Biochemist: A methionine sits on one strand of this site, with acidic side chains on the strand nearby. The target is a FixH family protein from Peribacillus loiseleuriae, possibly just one domain of it.

The target sequence is: MSKKIVLGVLISMMLVACQGKAQPEGEEVSSQLIPLTAVIKTEGVMESGTEMKLAVSVMQGSKTIEDADDVVFEVRRAGQDERKMLPAEYMAKGDYSSRYTFEEAGKYYVVVHVTANGLHVMPEKAIKIASK

The starting nanobody is: QVQLVESGGGLVQAGGSLRLSCAASRRGPLLFTVAWFRQAPGKEREFVAKILYYYGIATYGDSVKGRFTISRDNAEYLVYLQMDSLKPEDTAVYYCAASRYGDSSSGAEQFDYWGQGTQVTVSS

Modelled complex:
């Protein structure tokens, strides 16, 4: 009867559909009502000229997302407009990563774009890269 | 497998306005940059405007600056080109294009995905 369909961030989603019709039970967890969560991790020595690993853990609720449509790191040095776009590879258990060498010391903003299940998130992390 | 579908082309009198739409799939590769290009018969494809989709930052070709406005609707994965003060020299096929990696460059080679194009004809 009044089962609300959830599709993408941009649709007649459960926001409208969650207006209180009692869903008896068994509402599926993978609906677009549950937001994506993406947590950026940086690994390695934070020095210019040294390769680092940029990684992200992607979940929706308690479910790891192993088949994201796209995961791309966007790296920009503070005060500059140029952006470096770095596609990520799937590793395991909802983790995606890309390796990158920062050529100059400074403050950088790392944004990861994750597209999955009709949703997009772009969390940002500031990092500081030291001189060698 | 990204599909870009243009709409809103047609015939309009000089001085008039027209709004083009580009519908993009929310499933698939990242749509970092979306752009409009145009091509008149016998001419090279020309950059019209681009937008960094998730930031809303727009860049315009010199020939359209001040007359055209690119914008987006994040909720519907739509990009618009509002074209005002149209001139006969704006007559062309208009193409929507997208890049996973586009940056400050406006060259067509920076764009990975293209629509089929929509005709805009501006009569004198």
């Amino acid at each position: 009867m009044s089962k609300k369909i959830v599709l993408g961030v941009l649709i007649s989603m459960m926001l409208v559909a969650c207006q209180g019709k009692a869903q008896p039970e068994g509402e599926e967890v993978s609906s677009q009502l549950i937001p994506l969560t993406a947590v950026i991790k940086t690994e390695g020595v934070m020095e210019s000229g040294t390769e680092m690993k940029l990684a992200v853990s992607v979940m929706q609720g308690s479910k790891t997302i192993e088949d994201a449509d796209d995961v791309v790191f966007e790296v920009r040095r503070a005060g500059q407009d140029e952006r470096k776009m770095l596609p990520a590879e799937y590793m395991a258990k909802g983790d995606y990563s890309s390796r990158y060498t920062f050529e100059e010391a400074g403050k950088y903003y790392v944004v990861v774009h994750v597209t999955a299940n009709g949703l997009h998130v772009m969390p940002e992390k500031a990092i500081k890269i030291a001189s060698k | 497998q990204v599909q870009l579908v243009e709409s809103g082309g047609g015939l309009v009198q000089a001085g008039g306005s027209l709004r083009l739409s580009c519908a993009a799939s929310r499933r698939g590769p990242l749509l970092f940059t979306v752009a409009w290009f145009r091509q008149a018969p016998g001419k090279e494809r020309e950059f019209v405007a681009k937008i960094l989709y998730y930031y809303g930052i727009a860049t315009y070709g010199d020939s359209v600056k001040g007359r055209f406005t690119i914008s987006r609707d994040n909720a519907e994965y739509l990009v618009y080109l509002q074209m005002d003060s149209l001139k006969p020299e704006d007559t062309a096929v208009y193409y929507c294009a997208a890049s996973r990696y586009g940056d400050s460059s406006s060259g067509a080679e920076q764009f990975d995905y293209w629509g089929q194009g929509t005709q805009v004809t501006v009569s004198s």

Numbering runs sequentially along each chain, with no antibody scheme. What are we comparing?

Structural biologist: Each nanobody variant against the reference, the best design so far. All structures and outcomes are computed, and none is confirmed by experiment. At the start, the nanobody's CDR1 lies over the target's Asp70, Val72 and Met85, CDR2 reaches His120, Met122 and Glu74, and CDR3 meets Asp70, Met85 and Pro87.

Biochemist: What does p.Ser104Thr do? That CDR3 serine has no steady contact with the target.

Structural biologist: It comes out ahead in the prediction and becomes the reference. Thr104 forms two hydrogen bonds to the backbone of the target's Arg83, one from its own backbone, and rests against Arg83 and Met85. Threonine's branching favors an extended backbone, which may help it pair with the target. The pose also shifts, bringing the nanobody's Leu52 against Arg83.

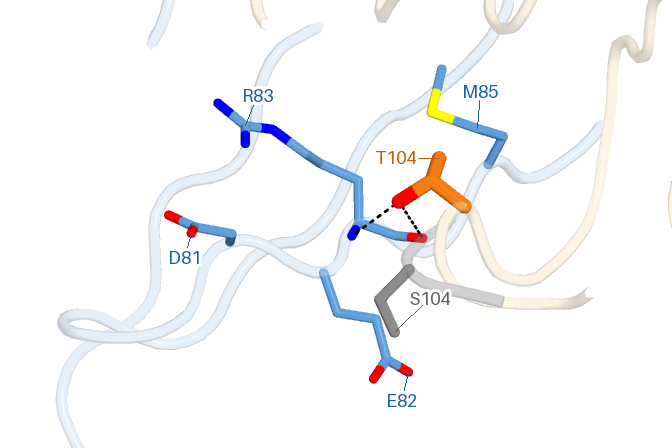
The p.Ser104Thr site near target Glu82, Arg83 and Met85, with the old binder laid onto the new pose, the old side chain gray, the new one orange and target residues blue. Here and below, any dashes link polar atoms that lie close in one sampled model; the text follows the consensus of the predictions, so the two can differ.

Biochemist: And p.Ser105Gly next door, where the serine only grazes the target's Glu82?

Structural biologist: It is far inferior by the score. Gly105 has no steady contact, and the nanobody's Leu52 and Tyr101 lose the target's Arg83 and Val72, respectively. Added loop flexibility may be costly in this setting.

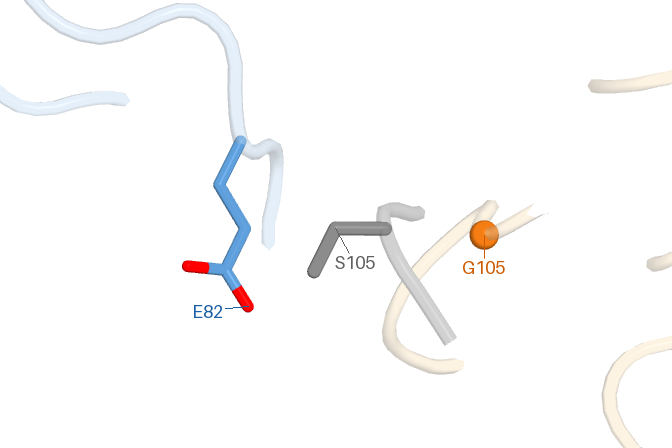
Position 105 with p.Ser105Gly, beside target Glu82.

Biochemist: Take p.Leu30Phe/p.Phe32Tyr in CDR1. Leu30 makes a backbone hydrogen bond to the target's Asp70 and touches His120, while Phe32 covers Val72, Met85 and His113.

Structural biologist: The pair is predicted to weaken binding greatly. Phe30 adds contacts with the target's Met85 and His113, and Tyr32 hydrogen-bonds to Glu74. But the pose shifts, and the nanobody's Tyr54 loses His113 and Met122. The larger side chains may gain their contacts at CDR2's expense, though neither can be blamed alone.

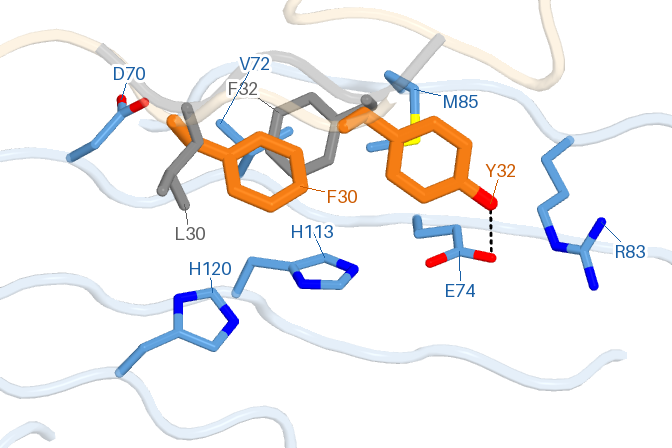
The p.Leu30Phe/p.Phe32Tyr pair among target Asp70, Glu74, Met85 and His113.

Biochemist: What about p.Phe32Tyr/p.Asp103Tyr? Phe32 has those same partners, and Asp103 in CDR3 lies against the target's Glu82, a like charge.

Structural biologist: This is a much poorer predicted binder, with no reliable placement on the target. Any relief of repulsion is apparently outweighed, perhaps by a hydroxyl on a largely nonpolar patch or by bulk at 103.

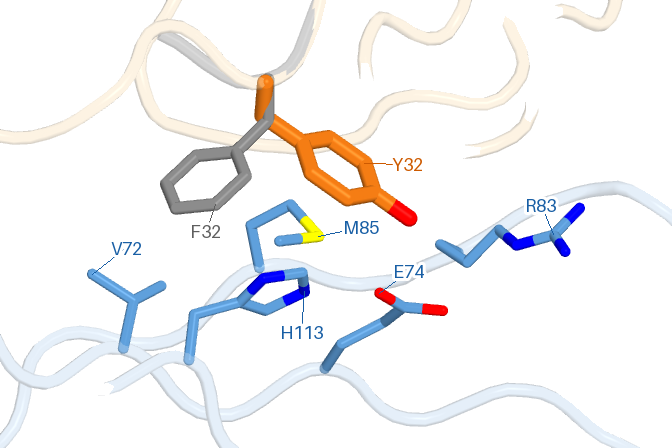
The p.Phe32Tyr mutation, laid onto the earlier pose, near target Val72, Met85 and His113.

Biochemist: In CDR2, Tyr54 lies against the target's His113, His120 and Met122. How does p.Tyr54Gln fare?

Structural biologist: It falls far behind in the prediction, and the complex is too uncertain to read. A flexible, polar glutamine probably cannot replace a broad ring against two histidines and a methionine.

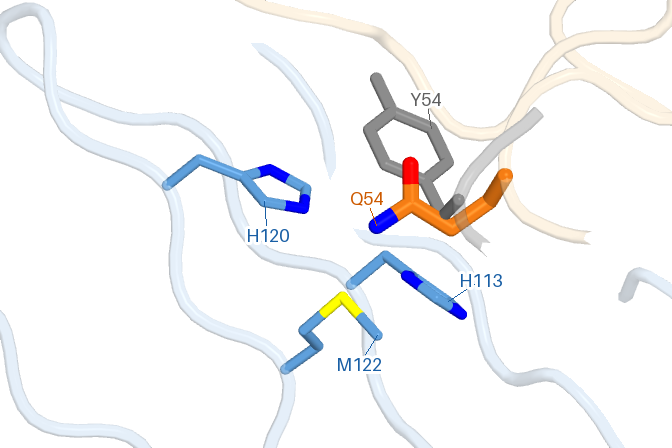
The p.Tyr54Gln site with target His113, His120 and Met122.

Biochemist: And p.Ile57Val, also in CDR2? The isoleucine just brushes the target's Arg83.

Structural biologist: That variant is inferior by the score. Valine is one carbon shorter and makes no steady contact, so even this light touch may be useful.

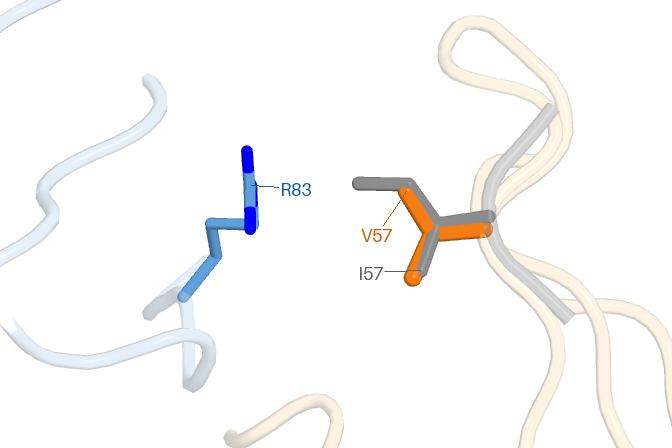
Position 57 with p.Ile57Val, beside target Arg83.

Biochemist: Tyr101 in CDR3 spans the target's Val72, Leu86 and Pro87. What happens with p.Tyr101Val?

Structural biologist: Predicted binding weakens sharply, and no dependable pose emerges. Valine is hydrophobic too, but likely too short to bridge those three residues.

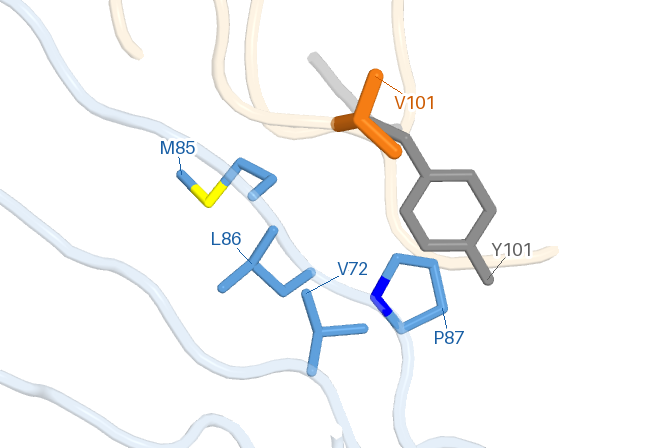
The p.Tyr101Val site with target Val72, Leu86 and Pro87.

Biochemist: How about p.Pro29Leu, at a CDR1 proline in faint contact with the target's Asp70?

Structural biologist: It is a far poorer predicted binder, and its position on the target is unresolved. So faint a contact hardly explains that. The proline ring may hold the loop in shape.

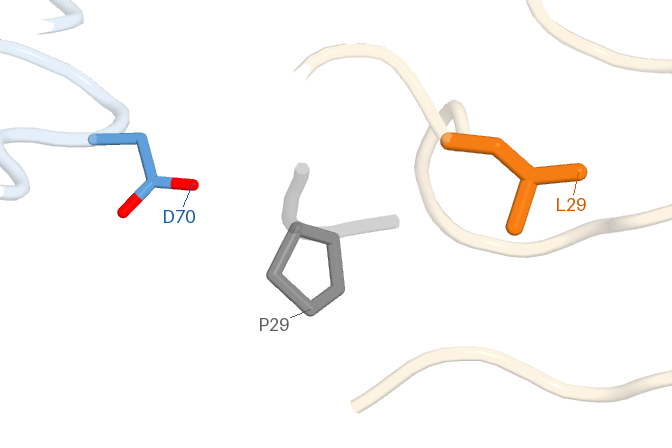
The p.Pro29Leu mutation, laid onto the earlier pose, near target Asp70.

Biochemist: Consider p.Tyr55Trp/p.Gly102Pro. Tyr55 in CDR2 hydrogen-bonds to the target's Glu74 and touches Arg83 and Met122. Gly102 in CDR3 pairs backbone to backbone with Met85.

Structural biologist: The variant comes out far behind, with no credible predicted complex. Tryptophan lacks the hydroxyl, and proline restricts the backbone and has no amide hydrogen to donate. Either could be responsible.

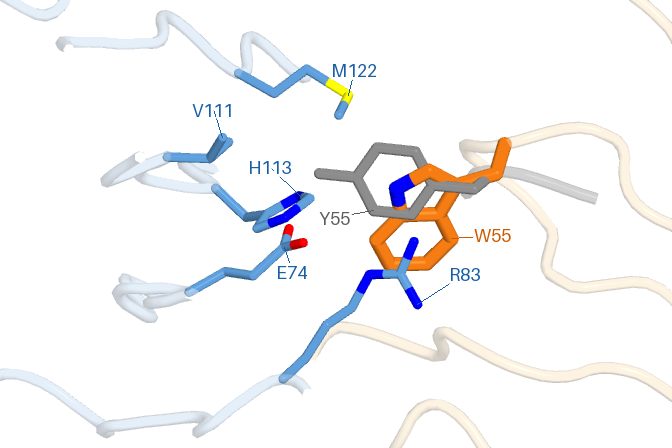
The p.Tyr55Trp site with target Glu74, Arg83 and Met122.

Biochemist: What of p.Phe32Met/p.Asp103Trp, replacing the ring on the target's Val72, Met85 and His113 and the acid beside Glu82?

Structural biologist: By the score it is greatly inferior, and the nanobody finds no clear seat. Methionine may cover the patch less well than a flat ring, or tryptophan may crowd CDR3. The pair cannot separate these explanations.

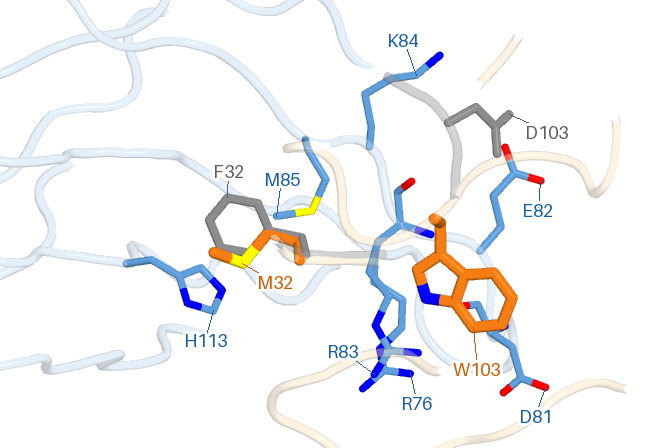
The p.Phe32Met/p.Asp103Trp pair, laid onto the earlier pose, near target Glu82, Lys84, Met85 and His113.

Biochemist: And p.Tyr55Asp/p.Ser105Gly? That changes the tyrosine bonded to the target's Glu74 and the serine skimming Glu82.

Structural biologist: It is predicted to weaken binding severely, leaving no trustworthy pose. Aspartate would bring negative charge toward the target's Glu74, but Gly105 alone is already costly on this reference, so the aspartate's share is unknown.

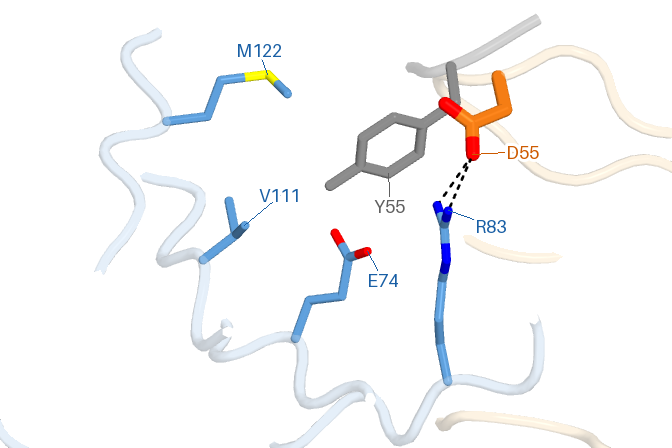
The p.Tyr55Asp site with target Glu74, Arg83 and Met122.

Biochemist: What does p.Gly102Asn do by itself, at the backbone link to the target's Met85?

Structural biologist: It lands far behind in the prediction, without a settled pose. The close backbone approach may leave no room for a side chain, or require angles that suit glycine. Both ideas also fit the proline variant.

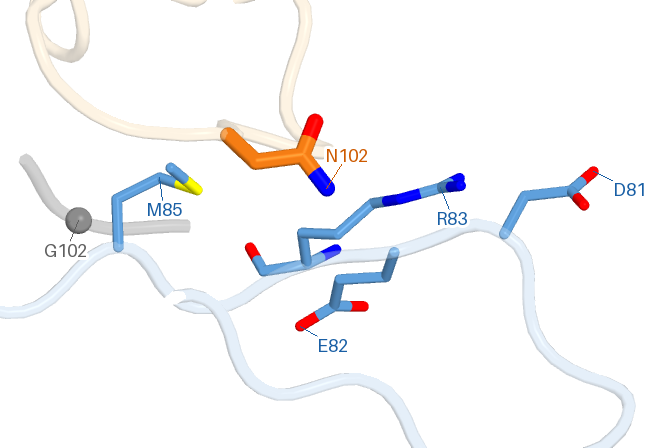
The p.Gly102Asn mutation, laid onto the earlier pose, near target Arg83 and Met85.

Biochemist: Now p.Leu30Pro/p.Ala58Thr. Leu30 bonds to the target's Asp70 through its backbone and touches His120, whereas Ala58 in CDR2 has no steady partner.

Structural biologist: This is a better predicted binder, and both mutations enter the reference. Pro30 still rests on the target's Asp70 but gives up the hydrogen bond and His120. Thr58 makes no steady contact, and the nanobody's Tyr55 loses Arg83. The contacts do not explain the gain. Proline may stiffen CDR1, but neither mutation is tested alone.

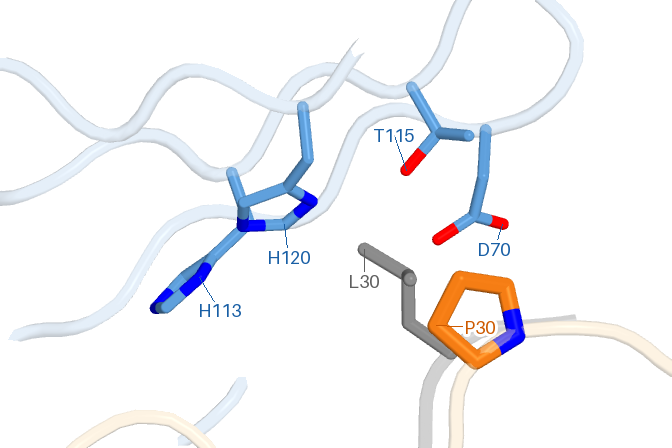
The p.Leu30Pro site with target Asp70, His113 and His120.

Biochemist: On this reference, what does p.Ser105Gly do? The serine still grazes the target's Glu82.

Structural biologist: It is far inferior by the score. Glycine keeps that light contact, but the nanobody's Tyr101 loses the target's Leu86, which might reflect a looser CDR3.

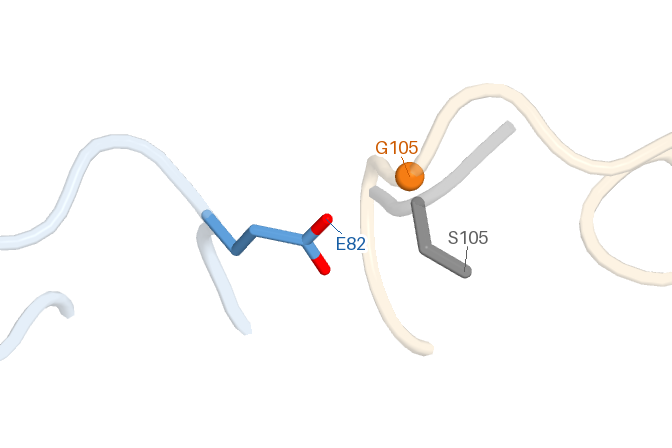
The p.Ser105Gly mutation next to target Glu82.

Biochemist: And p.Ser99Thr/p.Ser105Gly? Ser105 is as before, and Ser99 in CDR3 has no steady target contact.

Structural biologist: The prediction puts it far behind. Thr99 finds no partner, and Gly105 skims the target's Glu82. The nanobody's Pro30 gains Thr115, but Tyr101 again loses Leu86, so threonine does not appear to compensate.

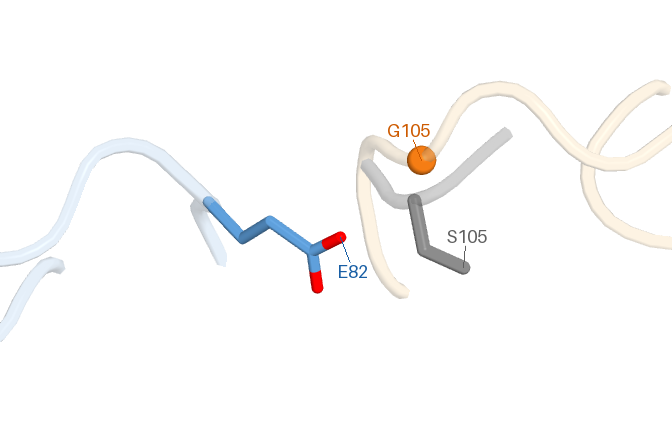
Position 105 in p.Ser99Thr/p.Ser105Gly, beside target Glu82.

Biochemist: What about p.Thr33Val/p.Ser105Gly? Ser105 is again at the target's Glu82, and Thr33 in CDR1 lacks a steady contact.

Structural biologist: The pair is predicted to strengthen binding and becomes the reference. Val33 has no steady partner, Gly105 still brushes the target's Glu82, and the nanobody's Tyr101 keeps Leu86. Since glycine alone does badly on the same reference, valine makes the difference here, though it is untested with Ser105. Swapping a hydroxyl for a methyl may improve packing within the nanobody and support CDR3, but the contacts show no mechanism.

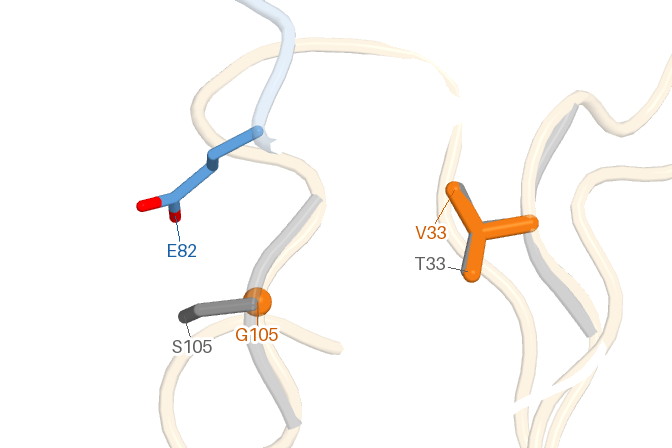
The p.Thr33Val/p.Ser105Gly pair with target Glu82, the old binder laid onto the new pose.

Biochemist: How does p.Tyr101Asp fare, at the ring lying on the target's Val72, Leu86 and Pro87?

Structural biologist: It is a much poorer predicted binder. Asp101 loses all three and only brushes the target's Arg83 and Met85. As with valine, short reach is a likely cause, and a charge suits this nonpolar patch badly.

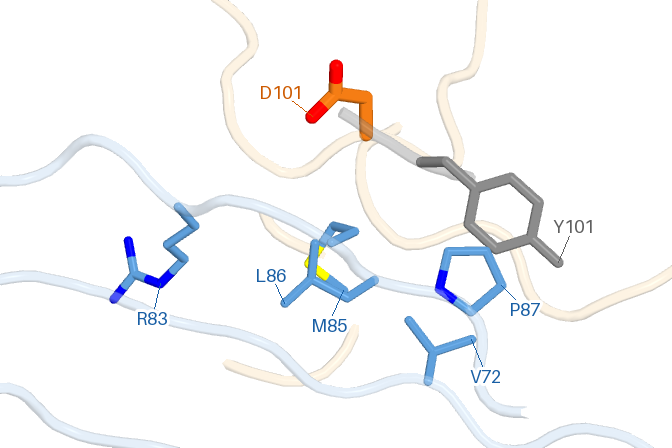
The p.Tyr101Asp site with target Val72, Arg83, Met85, Leu86 and Pro87.

Biochemist: And p.Arg26Pro/p.Arg100Phe? Arg26 in CDR1 has no steady contact in this reference, and Arg100 in CDR3 forms a salt bridge with the target's Asp70.

Structural biologist: That combination is greatly inferior by the score. Pro26 has no steady partner either, Phe100 merely grazes the target's Met85, and the nanobody's Tyr101 loses Leu86. The lost salt bridge is the likeliest cause, although proline could also disturb CDR1.

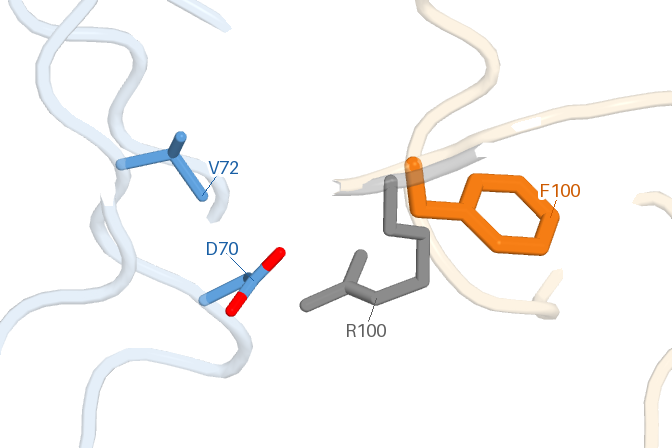
The p.Arg100Phe site with target Asp70 and Val72.

Biochemist: Which design is best overall?

Structural biologist: The one carrying p.Leu30Pro/p.Thr33Val/p.Ala58Thr/p.Ser104Thr/p.Ser105Gly. It comes out far ahead of the start in the prediction, with a confidently modelled interface.

Its sequence is: QVQLVESGGGLVQAGGSLRLSCAASRRGPPLFVVAWFRQAPGKEREFVAKILYYYGITTYGDSVKGRFTISRDNAEYLVYLQMDSLKPEDTAVYYCAASRYGDTGSGAEQFDYWGQGTQVTVSS

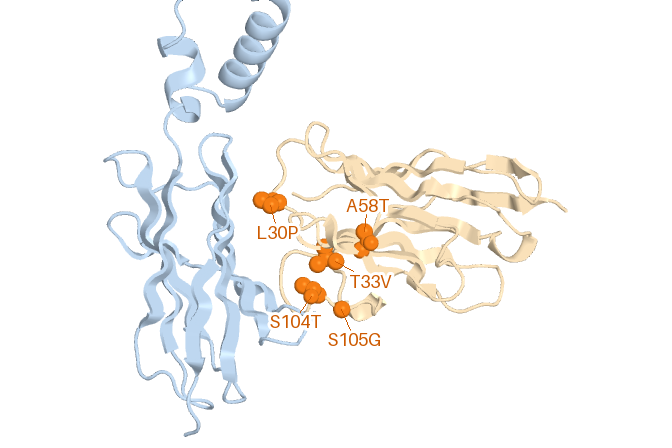
The whole final complex, with the target pale blue, the binder pale orange and side chains that differ from the start as orange spheres.

Biochemist: So what does this target want from a binder?

Structural biologist: The predictions favor a CDR3 that pairs with the target's backbone, through glycine at 102 against Met85 and threonine at 104 against Arg83. They favor aromatic rings on the surrounding surface: the nanobody's Phe32 on the target's Val72, Met85 and His113, Tyr54 on His113, His120 and Met122, and Tyr101 on Val72, Leu86 and Pro87.

Polar partners complete the final model. The nanobody's Tyr55 hydrogen-bonds to the target's Glu74, while Arg100 forms a salt bridge with Asp70 and Asp103 with Lys84. The case for keeping those three, and Phe32, rests on variants with paired mutations.

Away from the main contacts, the predictions favor keeping the nanobody's Pro29 and Ile57, and taking Pro30 together with Thr58. They argue against shrinking the rings at 54 and 101, adding a side chain at 102, or using glycine at 105 without valine at 33.